The target was a predicted Fe-Mo cluster-binding protein of the NifX family, from Gammaproteobacteria.

Target sequence: MKIAVTSQNRKTVTGHAGRCRRFWIYTVDGGEVADKTLLELSKEESFHDSDSNAPHPLDGVDVLLTGGMGPGLAQRMARKGTEAQVTSETDPDAAIKHYLDSRAG

Starting nanobody, numbered sequentially rather than by an antibody scheme: QVQLVETGGGLVQPGGSLRLSCAASGFTFSNYNMGWARQVPGKGLEWVSYILSNGVTIYQDSVKGRFTISRDNAKSTVYLQMNSLKPEDTAVYYCATWYWDARYGGLAFSWGQGTQVTVSS

Co-folded model of the target and the binder:
């Protein structure tokens, strides 16, 4: 399972997903984080500036966690089978832990 | 090495049908996204349809309801069934596969050589 977290400054969860260009990609195996990798998009690849009908670097990610998103992005994620959630956590690792704990319970 | 081989193009009349096939080799097919793009004369390359590794299908608006993408993982093949063809569908159709390559910081695409589709009365 792959979970993306918006993190423009690479330290905290970004409050708006559309223009965000940096994402922590967590690979989760058996309920545990197996890998954490930074994905950096060009400006043209941001959700705001990219063609929603074209292949996107985040296609096939299972979950997107962010501090905020608009309804257009939520619809875009749902269309491609990505679960999108708004998190109040400011630490990307904490956002992942909170998400994984909520699925177990 | 990744290889993609398109077949099934040709000349058809408006309203006709064609089925494009793309045989893939050199990678674990079921883990990759697959799709079709076309080069329309006088225009740039545009995405027509793709199928994600999770099975989700995406279509450009001009082909929705007329084209159907599917994949057969056992045969490592992606298909594009094209119905109700119009002259504006005339293009070279390219099969593609892609993945995120962390070393290059972006999508890595592999392309077929293309197959011509001509819709003319």
């Amino acid at each position: 399972m792959k979970i993306a977290v918006t993190s423009q400054n690479r330290k905290t969860v970004t409050g708006h997903a559309g223009r965000c260009r940096r994402f922590w990609i967590y690979t989760v195996d058996g309920g545990e984080v197996a890998d954490k990798t930074l994905l950096e998009l060009s400006k043209e690849e941001s959700f705001h500036d990219s063609d929603s009908n074209a292949p996107h670097p985040l296609d096939g990610v299972d979950v997107l966690l962010t501090g905020g998103m608009g309804p257009g992005l939520a619809q875009r994620m749902a269309r491609k089978g990505t679960e999108a959630q708004v998190t109040s956590e400011t630490d990307p690792d904490a956002a992942i832990k909170h998400y994984l704990d909520s699925r177990a319970g | 090495q990744v290889q993609l081989v398109e077949t099934g193009g040709g000349l058809v009349q408006p309203g006709g049908s064609l089925r494009l096939s793309c045989a893939a080799s050199g990678f674990t097919f079921s883990n990759y996204n697959m799709g079709w793009a076309r080069q329309v004369p006088g225009k740039g390359l545009e995405w027509v349809s793709y199928i994600l590794s999770n099975g989700v299908t995406i279509y450009q608006d001009s082909v929705k309801g007329r084209f159907t993408i599917s994949r057969d993982n056992a045969k490592s093949t992606v298909y594009l069934q094209m119905n109700s063809l119009k002259p504006e569908d005339t293009a070279v159709y390219y099969c593609a596969t892609w993945y995120w390559d962390a070393r290059y910081g972006g999508l890595a695409f592999s392309w077929g050589q293309g197959t011509q589709v001509t819709v003319s009365s």

All structures and effects on binding described here were computed, not measured, and may be mistaken.

## Step 1: Ile58Asn

The mutation Ile58Asn, in CDR2 of the nanobody, produced a large predicted loss in binding. Isoleucine had rested against the target's helical residues Arg79 and Lys80, whereas the variant could not be placed reliably on the target. Both target side chains have hydrocarbon stems beneath their charged tips, which probably suited isoleucine better than a polar amide. The starting design remained the template, the best design so far.

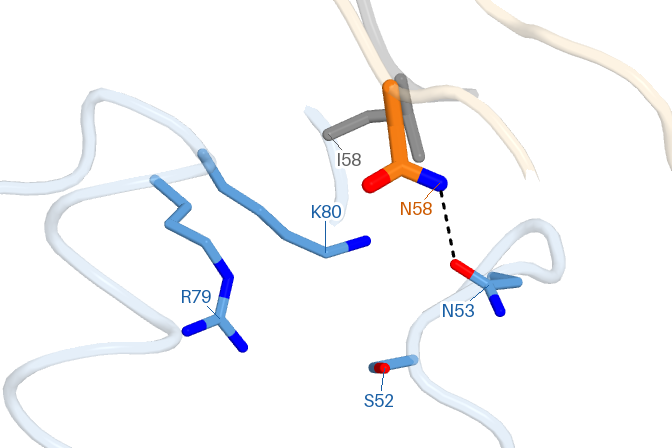
Ile58Asn near target Ser52, Asn53, Arg79 and Lys80, with the old side chain in gray, the new one in orange and target residues in blue. The close-ups each come from a single predicted structure, whose polar contacts are dashed; the discussion ignores those that don't recur across predictions.

## Step 2: Val56Asn

Computed binding went down sharply with Val56Asn, also in CDR2. Valine had lain against the target's Lys80, and with asparagine no dependable binding arrangement emerged. The new contacts were therefore unknown, although the loss of a small nonpolar partner for the lysine was a plausible cause. Valine was retained.

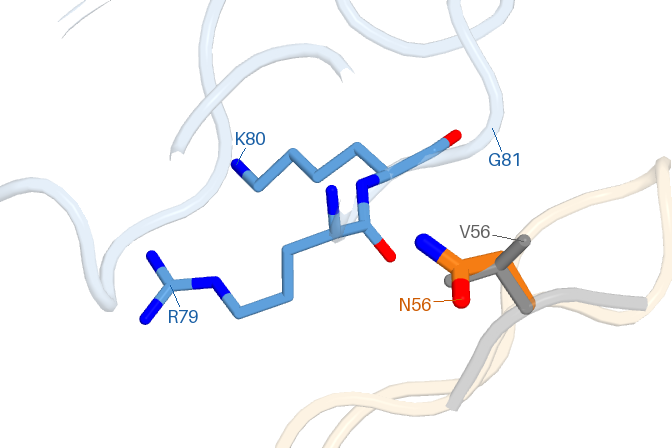
Val56Asn laid onto the earlier design's pose, beside target Arg79, Lys80 and Gly81.

## Step 3: Trp100Tyr

Trp100Tyr, in CDR3, was predicted to improve binding. Tyrosine met the same target residues as tryptophan had, Leu39 on a strand and Pro57 in a loop, so the contacts alone did not explain the gain. A single aromatic ring may have fitted this hydrophobic patch more comfortably than the bulkier indole. The variant became the template.

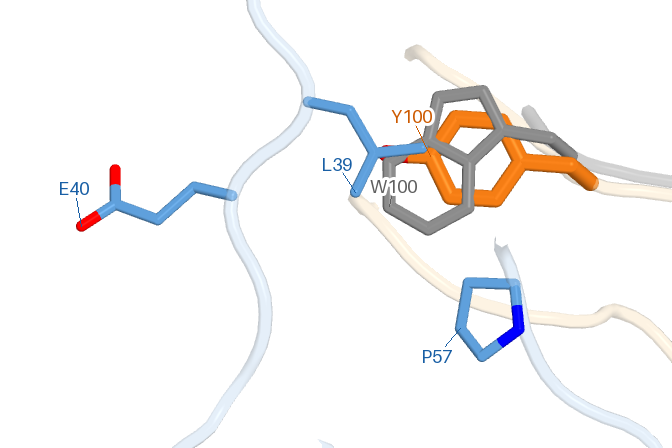
Trp100Tyr beside target Leu39, Glu40 and Pro57.

## Step 4: Ile58Asn with Tyr100

On the new template, Ile58Asn again gave a much lower predicted affinity. Here isoleucine had been in contact with the target's Lys80, and its replacement once more left the position of the nanobody uncertain. The change in CDR3 had apparently not made a polar residue any more acceptable at this site, and Ile58 stayed.

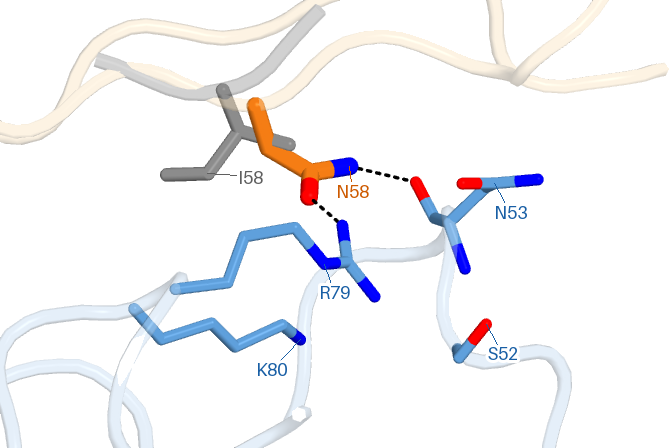
Ile58Asn in the Tyr100 background, near target Ser52, Asn53, Arg79 and Lys80.

## Step 5: Asn33Gly

Asn33Gly, in CDR1, was predicted to diminish binding greatly. The asparagine had made no consistent contact with the target, yet the glycine variant yielded no trustworthy model of the complex. No direct interaction accounted for this. Removing the side chain might have loosened the backbone or withdrawn support from neighbouring binding loops. The template was unchanged.

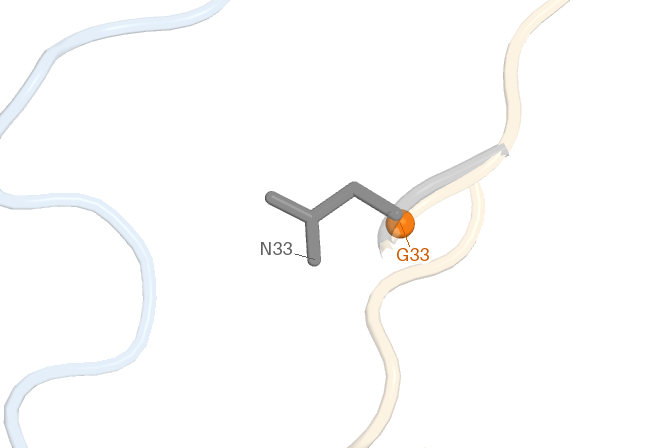
Asn33Gly laid onto the earlier design's pose, with no target residue near enough to be drawn.

## Step 6: Val56Asn with Tyr100

Introduced into the Tyr100 template, Val56Asn brought a predicted loss. Asparagine replaced valine's packing against the target's Lys80 with a hydrogen bond to that residue's backbone, while the nanobody's Tyr50 stopped packing against target Asn53. An amide must shed water to form such a bond, and the exchange seemingly did not repay the nonpolar contact given up. The mutation was discarded.

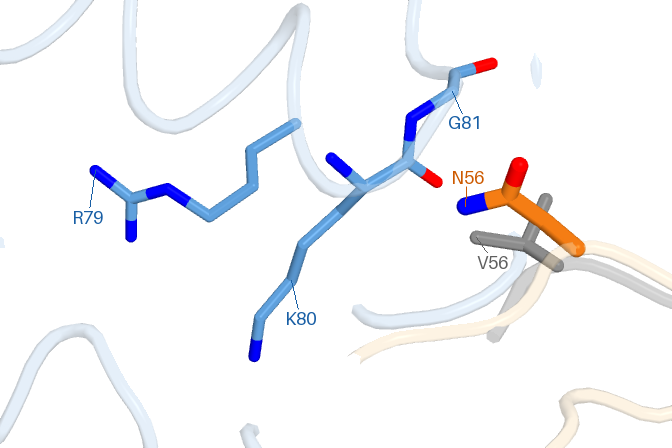
Val56Asn in the Tyr100 background, beside target Arg79, Lys80 and Gly81.

## Step 7: Tyr50Asn

A large predicted loss followed Tyr50Asn in CDR2. Tyrosine had lain against the target's Asn53, Ala54 and Pro55, and had formed hydrogen bonds with the backbone of Asn53 and Ala54 and with Lys80. Asparagine preserved only the bond to the Asn53 backbone. It was presumably too short to link the target's loop and helix, and it offered no ring to cover the loop. Tyr50 was kept.

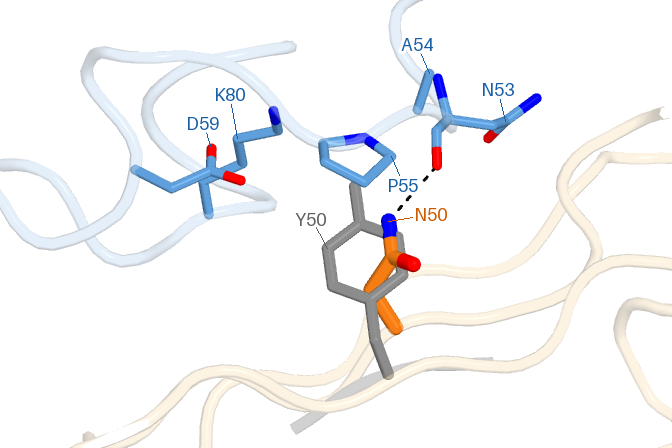
Tyr50Asn among target Asn53, Ala54, Pro55, Asp59 and Lys80.

## Step 8: Tyr100Phe

With Tyr100Phe, computed binding went up markedly. The CDR3 ring still sat against target Leu39 and Pro57, but the backbone of the nanobody's Gly105 now formed hydrogen bonds with target Ser42, including a backbone-to-backbone bond. Meanwhile, Ile58 in CDR2 lost its contact with target Lys80. Removing the hydroxyl may have matched the ring better to its nonpolar surroundings and let CDR3 settle against Ser42. This variant was carried forward as the template.

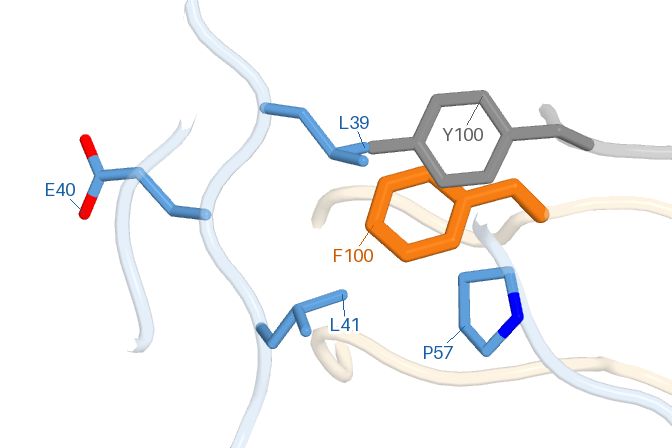
Tyr100Phe beside target Leu39, Glu40, Leu41 and Pro57.

## Step 9: Tyr104His

Predicted affinity was far lower after Tyr104His in CDR3. Tyrosine had only grazed the target's Ser42, and histidine made no persistent contact. The larger changes lay elsewhere in the nanobody: Gly105 lost its hydrogen bonds to target Ser42, and the backbone of Tyr59 lost its bond to target Arg79, although Ile58 regained contact with Arg79 and Lys80. Tyr104, which was retained, may thus have served mainly to position the adjacent backbone.

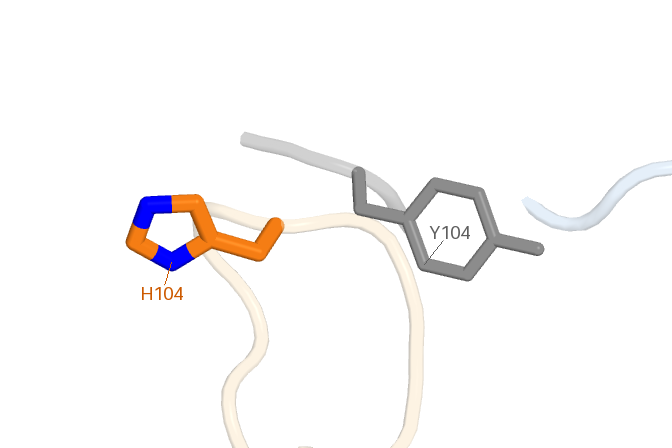
Tyr104His with the old binder laid onto the new pose and no target residue close enough to be shown.

## Step 10: Asn54Tyr

The CDR2 mutation Asn54Tyr was predicted to impair binding severely. Locally it added interactions: where asparagine had merely brushed the target's Gly60, tyrosine packed against it and hydrogen-bonded to the backbone of target Gly60 and Lys80. The nanobody's Ile58 also returned to target Arg79 and Lys80, but its Gly105 lost the bonds to Ser42. The bulky ring may have favored the CDR2 side of the interface at the expense of CDR3. It was not adopted.

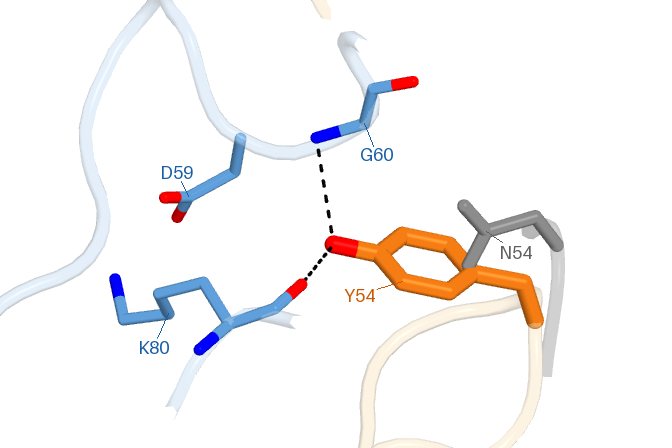
Asn54Tyr near target Asp59, Gly60 and Lys80.

## Step 11: Tyr104Asn

Tyr104Asn sent computed binding steeply down. Like histidine, asparagine failed to maintain even tyrosine's light touch on target Ser42. The bonds between the nanobody's Gly105 and that serine disappeared again, while Ile58 met target Lys80. That both smaller polar residues had this effect suggested that the large tyrosine side chain helped to shape CDR3. The template kept Tyr104.

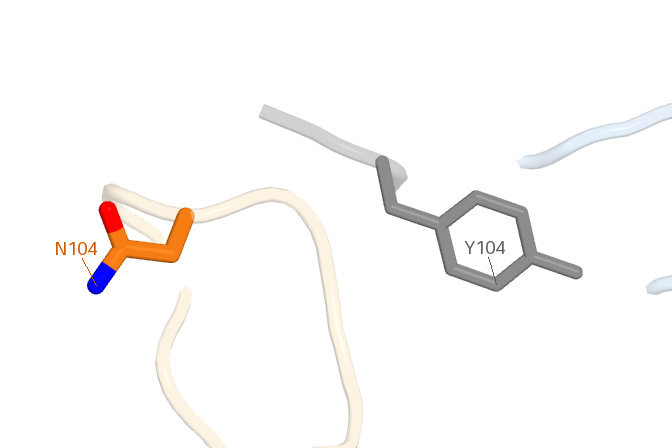
Tyr104Asn with the old binder laid onto the new pose and no target residue within drawing range.

## Step 12: Phe100Leu

Phe100Leu resulted in a large predicted loss. Leucine still reached target Leu39 and Pro57, but the nanobody's Gly105 no longer bonded to Ser42, and Ile58 moved back against target Arg79 and Lys80. Hydrophobicity alone therefore seemed insufficient. Taken with tryptophan and tyrosine, this result pointed to a preference for a flat ring of moderate size without a polar group, and phenylalanine remained.

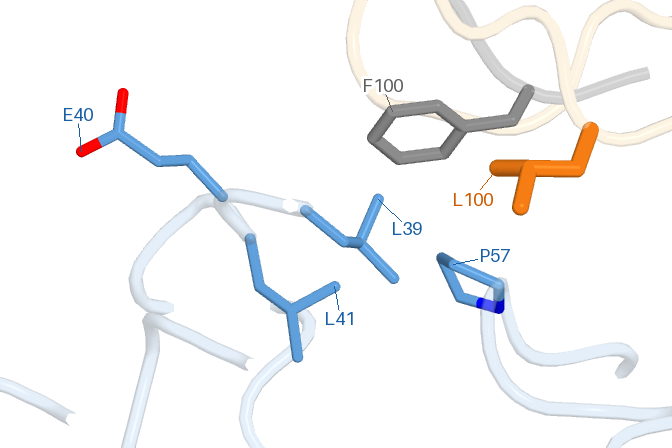
Phe100Leu beside target Leu39, Glu40, Leu41 and Pro57.

## Step 13: Gly106Tyr

Predicted affinity was much lower with Gly106Tyr in CDR3. Glycine had lightly touched target Glu45 and Pro57, whereas tyrosine skimmed Leu39 and the nanobody shifted. Its Ile58, Phe100 and Ala102 found new partners in target Arg79, Ile25 and Thr37, respectively. However, framework residue Trp47 left target Ala54, Tyr59 lost its bond to Arg79, and Gly105 lost its backbone-to-backbone bond with Ser42. The original arrangement probably had no room for a large side chain here, and the glycine was kept.

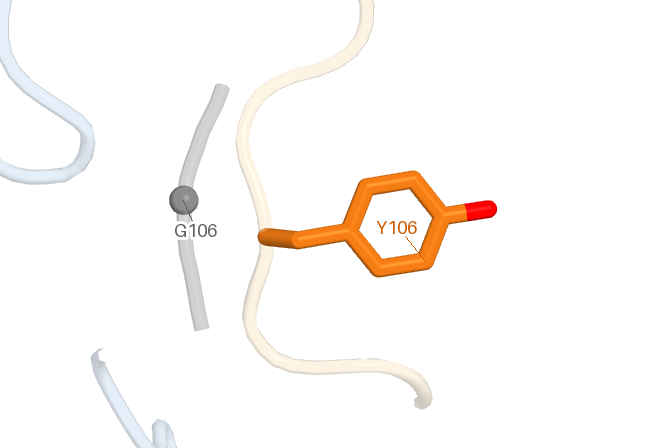
Gly106Tyr with the old binder laid onto the new pose and no target residue near enough to appear.

## Step 14: Tyr50Phe

Tyr50Phe was predicted to diminish binding strongly. In this template, tyrosine packed against target Ala54, Pro55 and Lys80, and hydrogen-bonded to Lys80 and the backbone of Asn53 and Ala54. Phenylalanine lacks only the hydroxyl, yet no reliable pose was found. Together with the asparagine variant, this implied that the site needed both the reach of the ring and its polar tip. Tyrosine stayed in place.

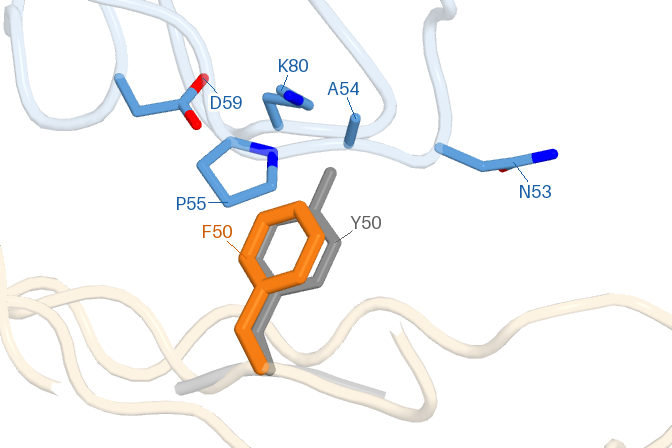
Tyr50Phe among target Asn53, Ala54, Pro55, Asp59 and Lys80.

## Step 15: Val56Pro

Val56Pro left computed binding essentially unchanged. Proline leaned on the target's Lys80 just as valine had. Its tolerance, in contrast to the predicted losses with asparagine, suggested that a compact nonpolar surface mattered more at this CDR2 position than exact shape. With no advantage to the mutation, the template retained valine.

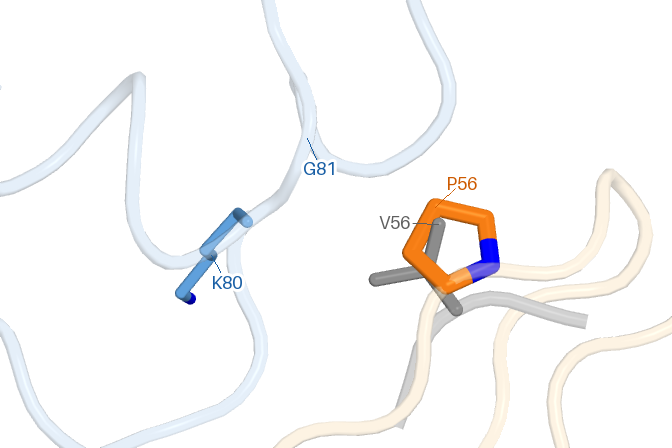
Val56Pro beside target Lys80 and Gly81.

## Step 16: Trp98Phe

Computed binding went down drastically with Trp98Phe in CDR3. Tryptophan had rested on the target's Pro55, and the variant could not be positioned with confidence. Proline rings pair well with aromatic faces, and the broad indole may have supplied coverage, or support for CDR3, that the smaller ring could not. Trp98 was preserved.

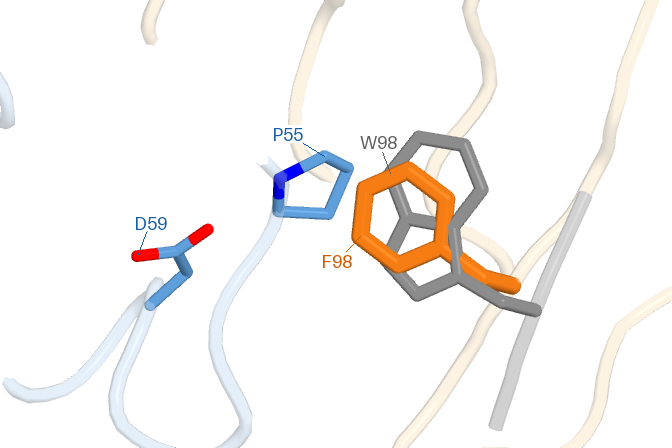
Trp98Phe laid onto the earlier design's pose, near target Pro55 and Asp59.

## Step 17: Leu107Val

Leu107Val, in CDR3, caused a large predicted loss. Leucine had spanned target Pro55, His56 and Pro57, but valine reached only Pro57 and the nanobody moved. Its Asn54 gained a hydrogen bond to the backbone of target Lys80, and Phe100 exchanged target Pro57 for Ile25. The nanobody's Trp47 and Tyr59 also lost their respective contacts with target Ala54 and Arg79. Valine was likely too short to hold the loop in register, and it was not carried forward.

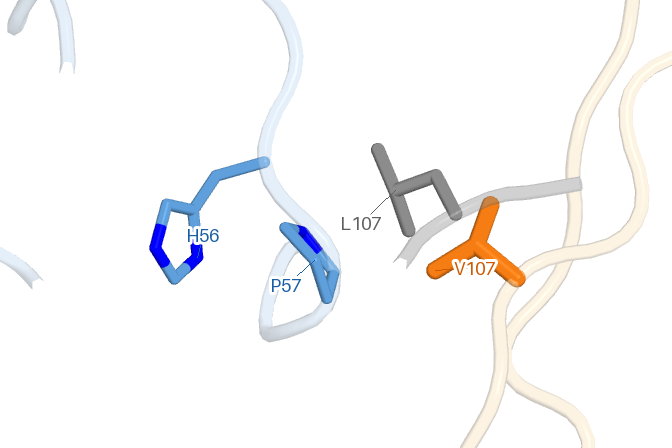
Leu107Val with the old binder laid onto the new pose, beside target His56 and Pro57.

## Step 18: Phe109Tyr

Predicted affinity was about the same after Phe109Tyr in CDR3. Phenylalanine had packed against the target's Pro55, whereas tyrosine touched it only lightly. This position apparently had more latitude than the others around the proline, since it accepted an added hydroxyl and a looser contact. The template kept phenylalanine.

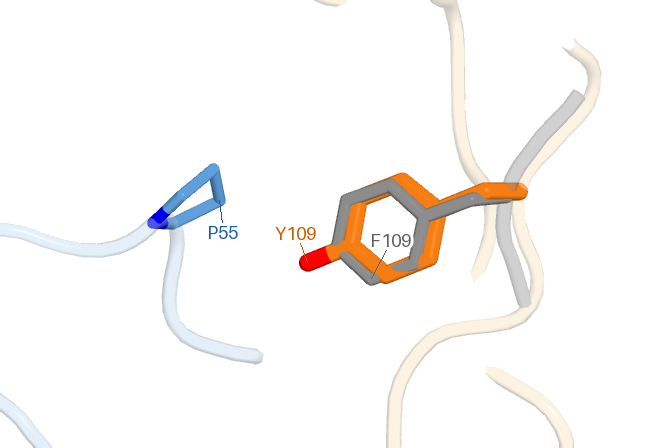
Phe109Tyr beside target Pro55.

## The resulting design

The best design was that of step 8. It differed from the start only by Trp100Phe, reached by way of tyrosine, and had a confidently modelled interface and much higher predicted affinity.

Final nanobody sequence: QVQLVETGGGLVQPGGSLRLSCAASGFTFSNYNMGWARQVPGKGLEWVSYILSNGVTIYQDSVKGRFTISRDNAKSTVYLQMNSLKPEDTAVYYCATWYFDARYGGLAFSWGQGTQVTVSS

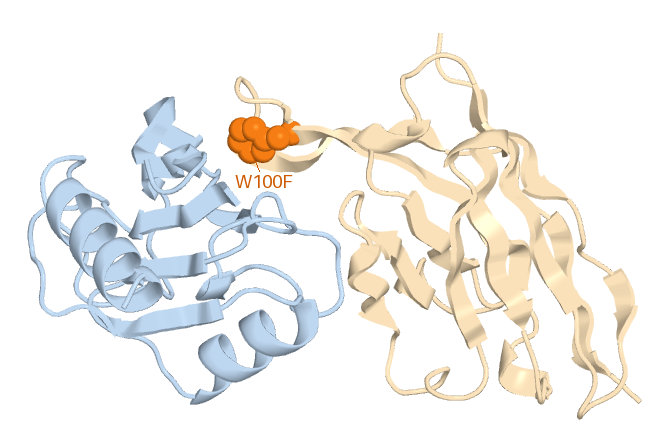
The final complex, with the target in pale blue, the nanobody in pale orange and the side chain that differs from the start as orange spheres.

The predictions favored a binder that enclosed the target's loop from Asn53 to Pro57 with aromatic and aliphatic side chains. The nanobody's Trp47, Tyr50, Trp98, Leu107 and Phe109 all converged on target Pro55. Among the residues tried, position 50 needed tyrosine's ring and hydroxyl, position 98 the broad indole and position 107 the length of leucine, while position 109 accepted phenylalanine or tyrosine. The target's Leu39 and Pro57 were best served by phenylalanine at position 100.

On the CDR2 side, the models preferred a compact nonpolar residue at position 56 against target Lys80, and isoleucine over asparagine at 58. The nanobody's Leu52 lay against target Asp59, and its Tyr59 backbone bonded to Arg79. In CDR3, they favored keeping the Gly105 backbone bonded to target Ser42, apparently helped by Tyr104 and by the absence of a side chain at Gly106.

The predictions argued against adding bulk at nanobody positions 54 and 106, and against trimming Asn33 or Tyr104 merely because they had little direct contact with the target. New contacts were no guarantee of a predicted gain, and did not compensate in any variant that gave up the bonds to target Ser42.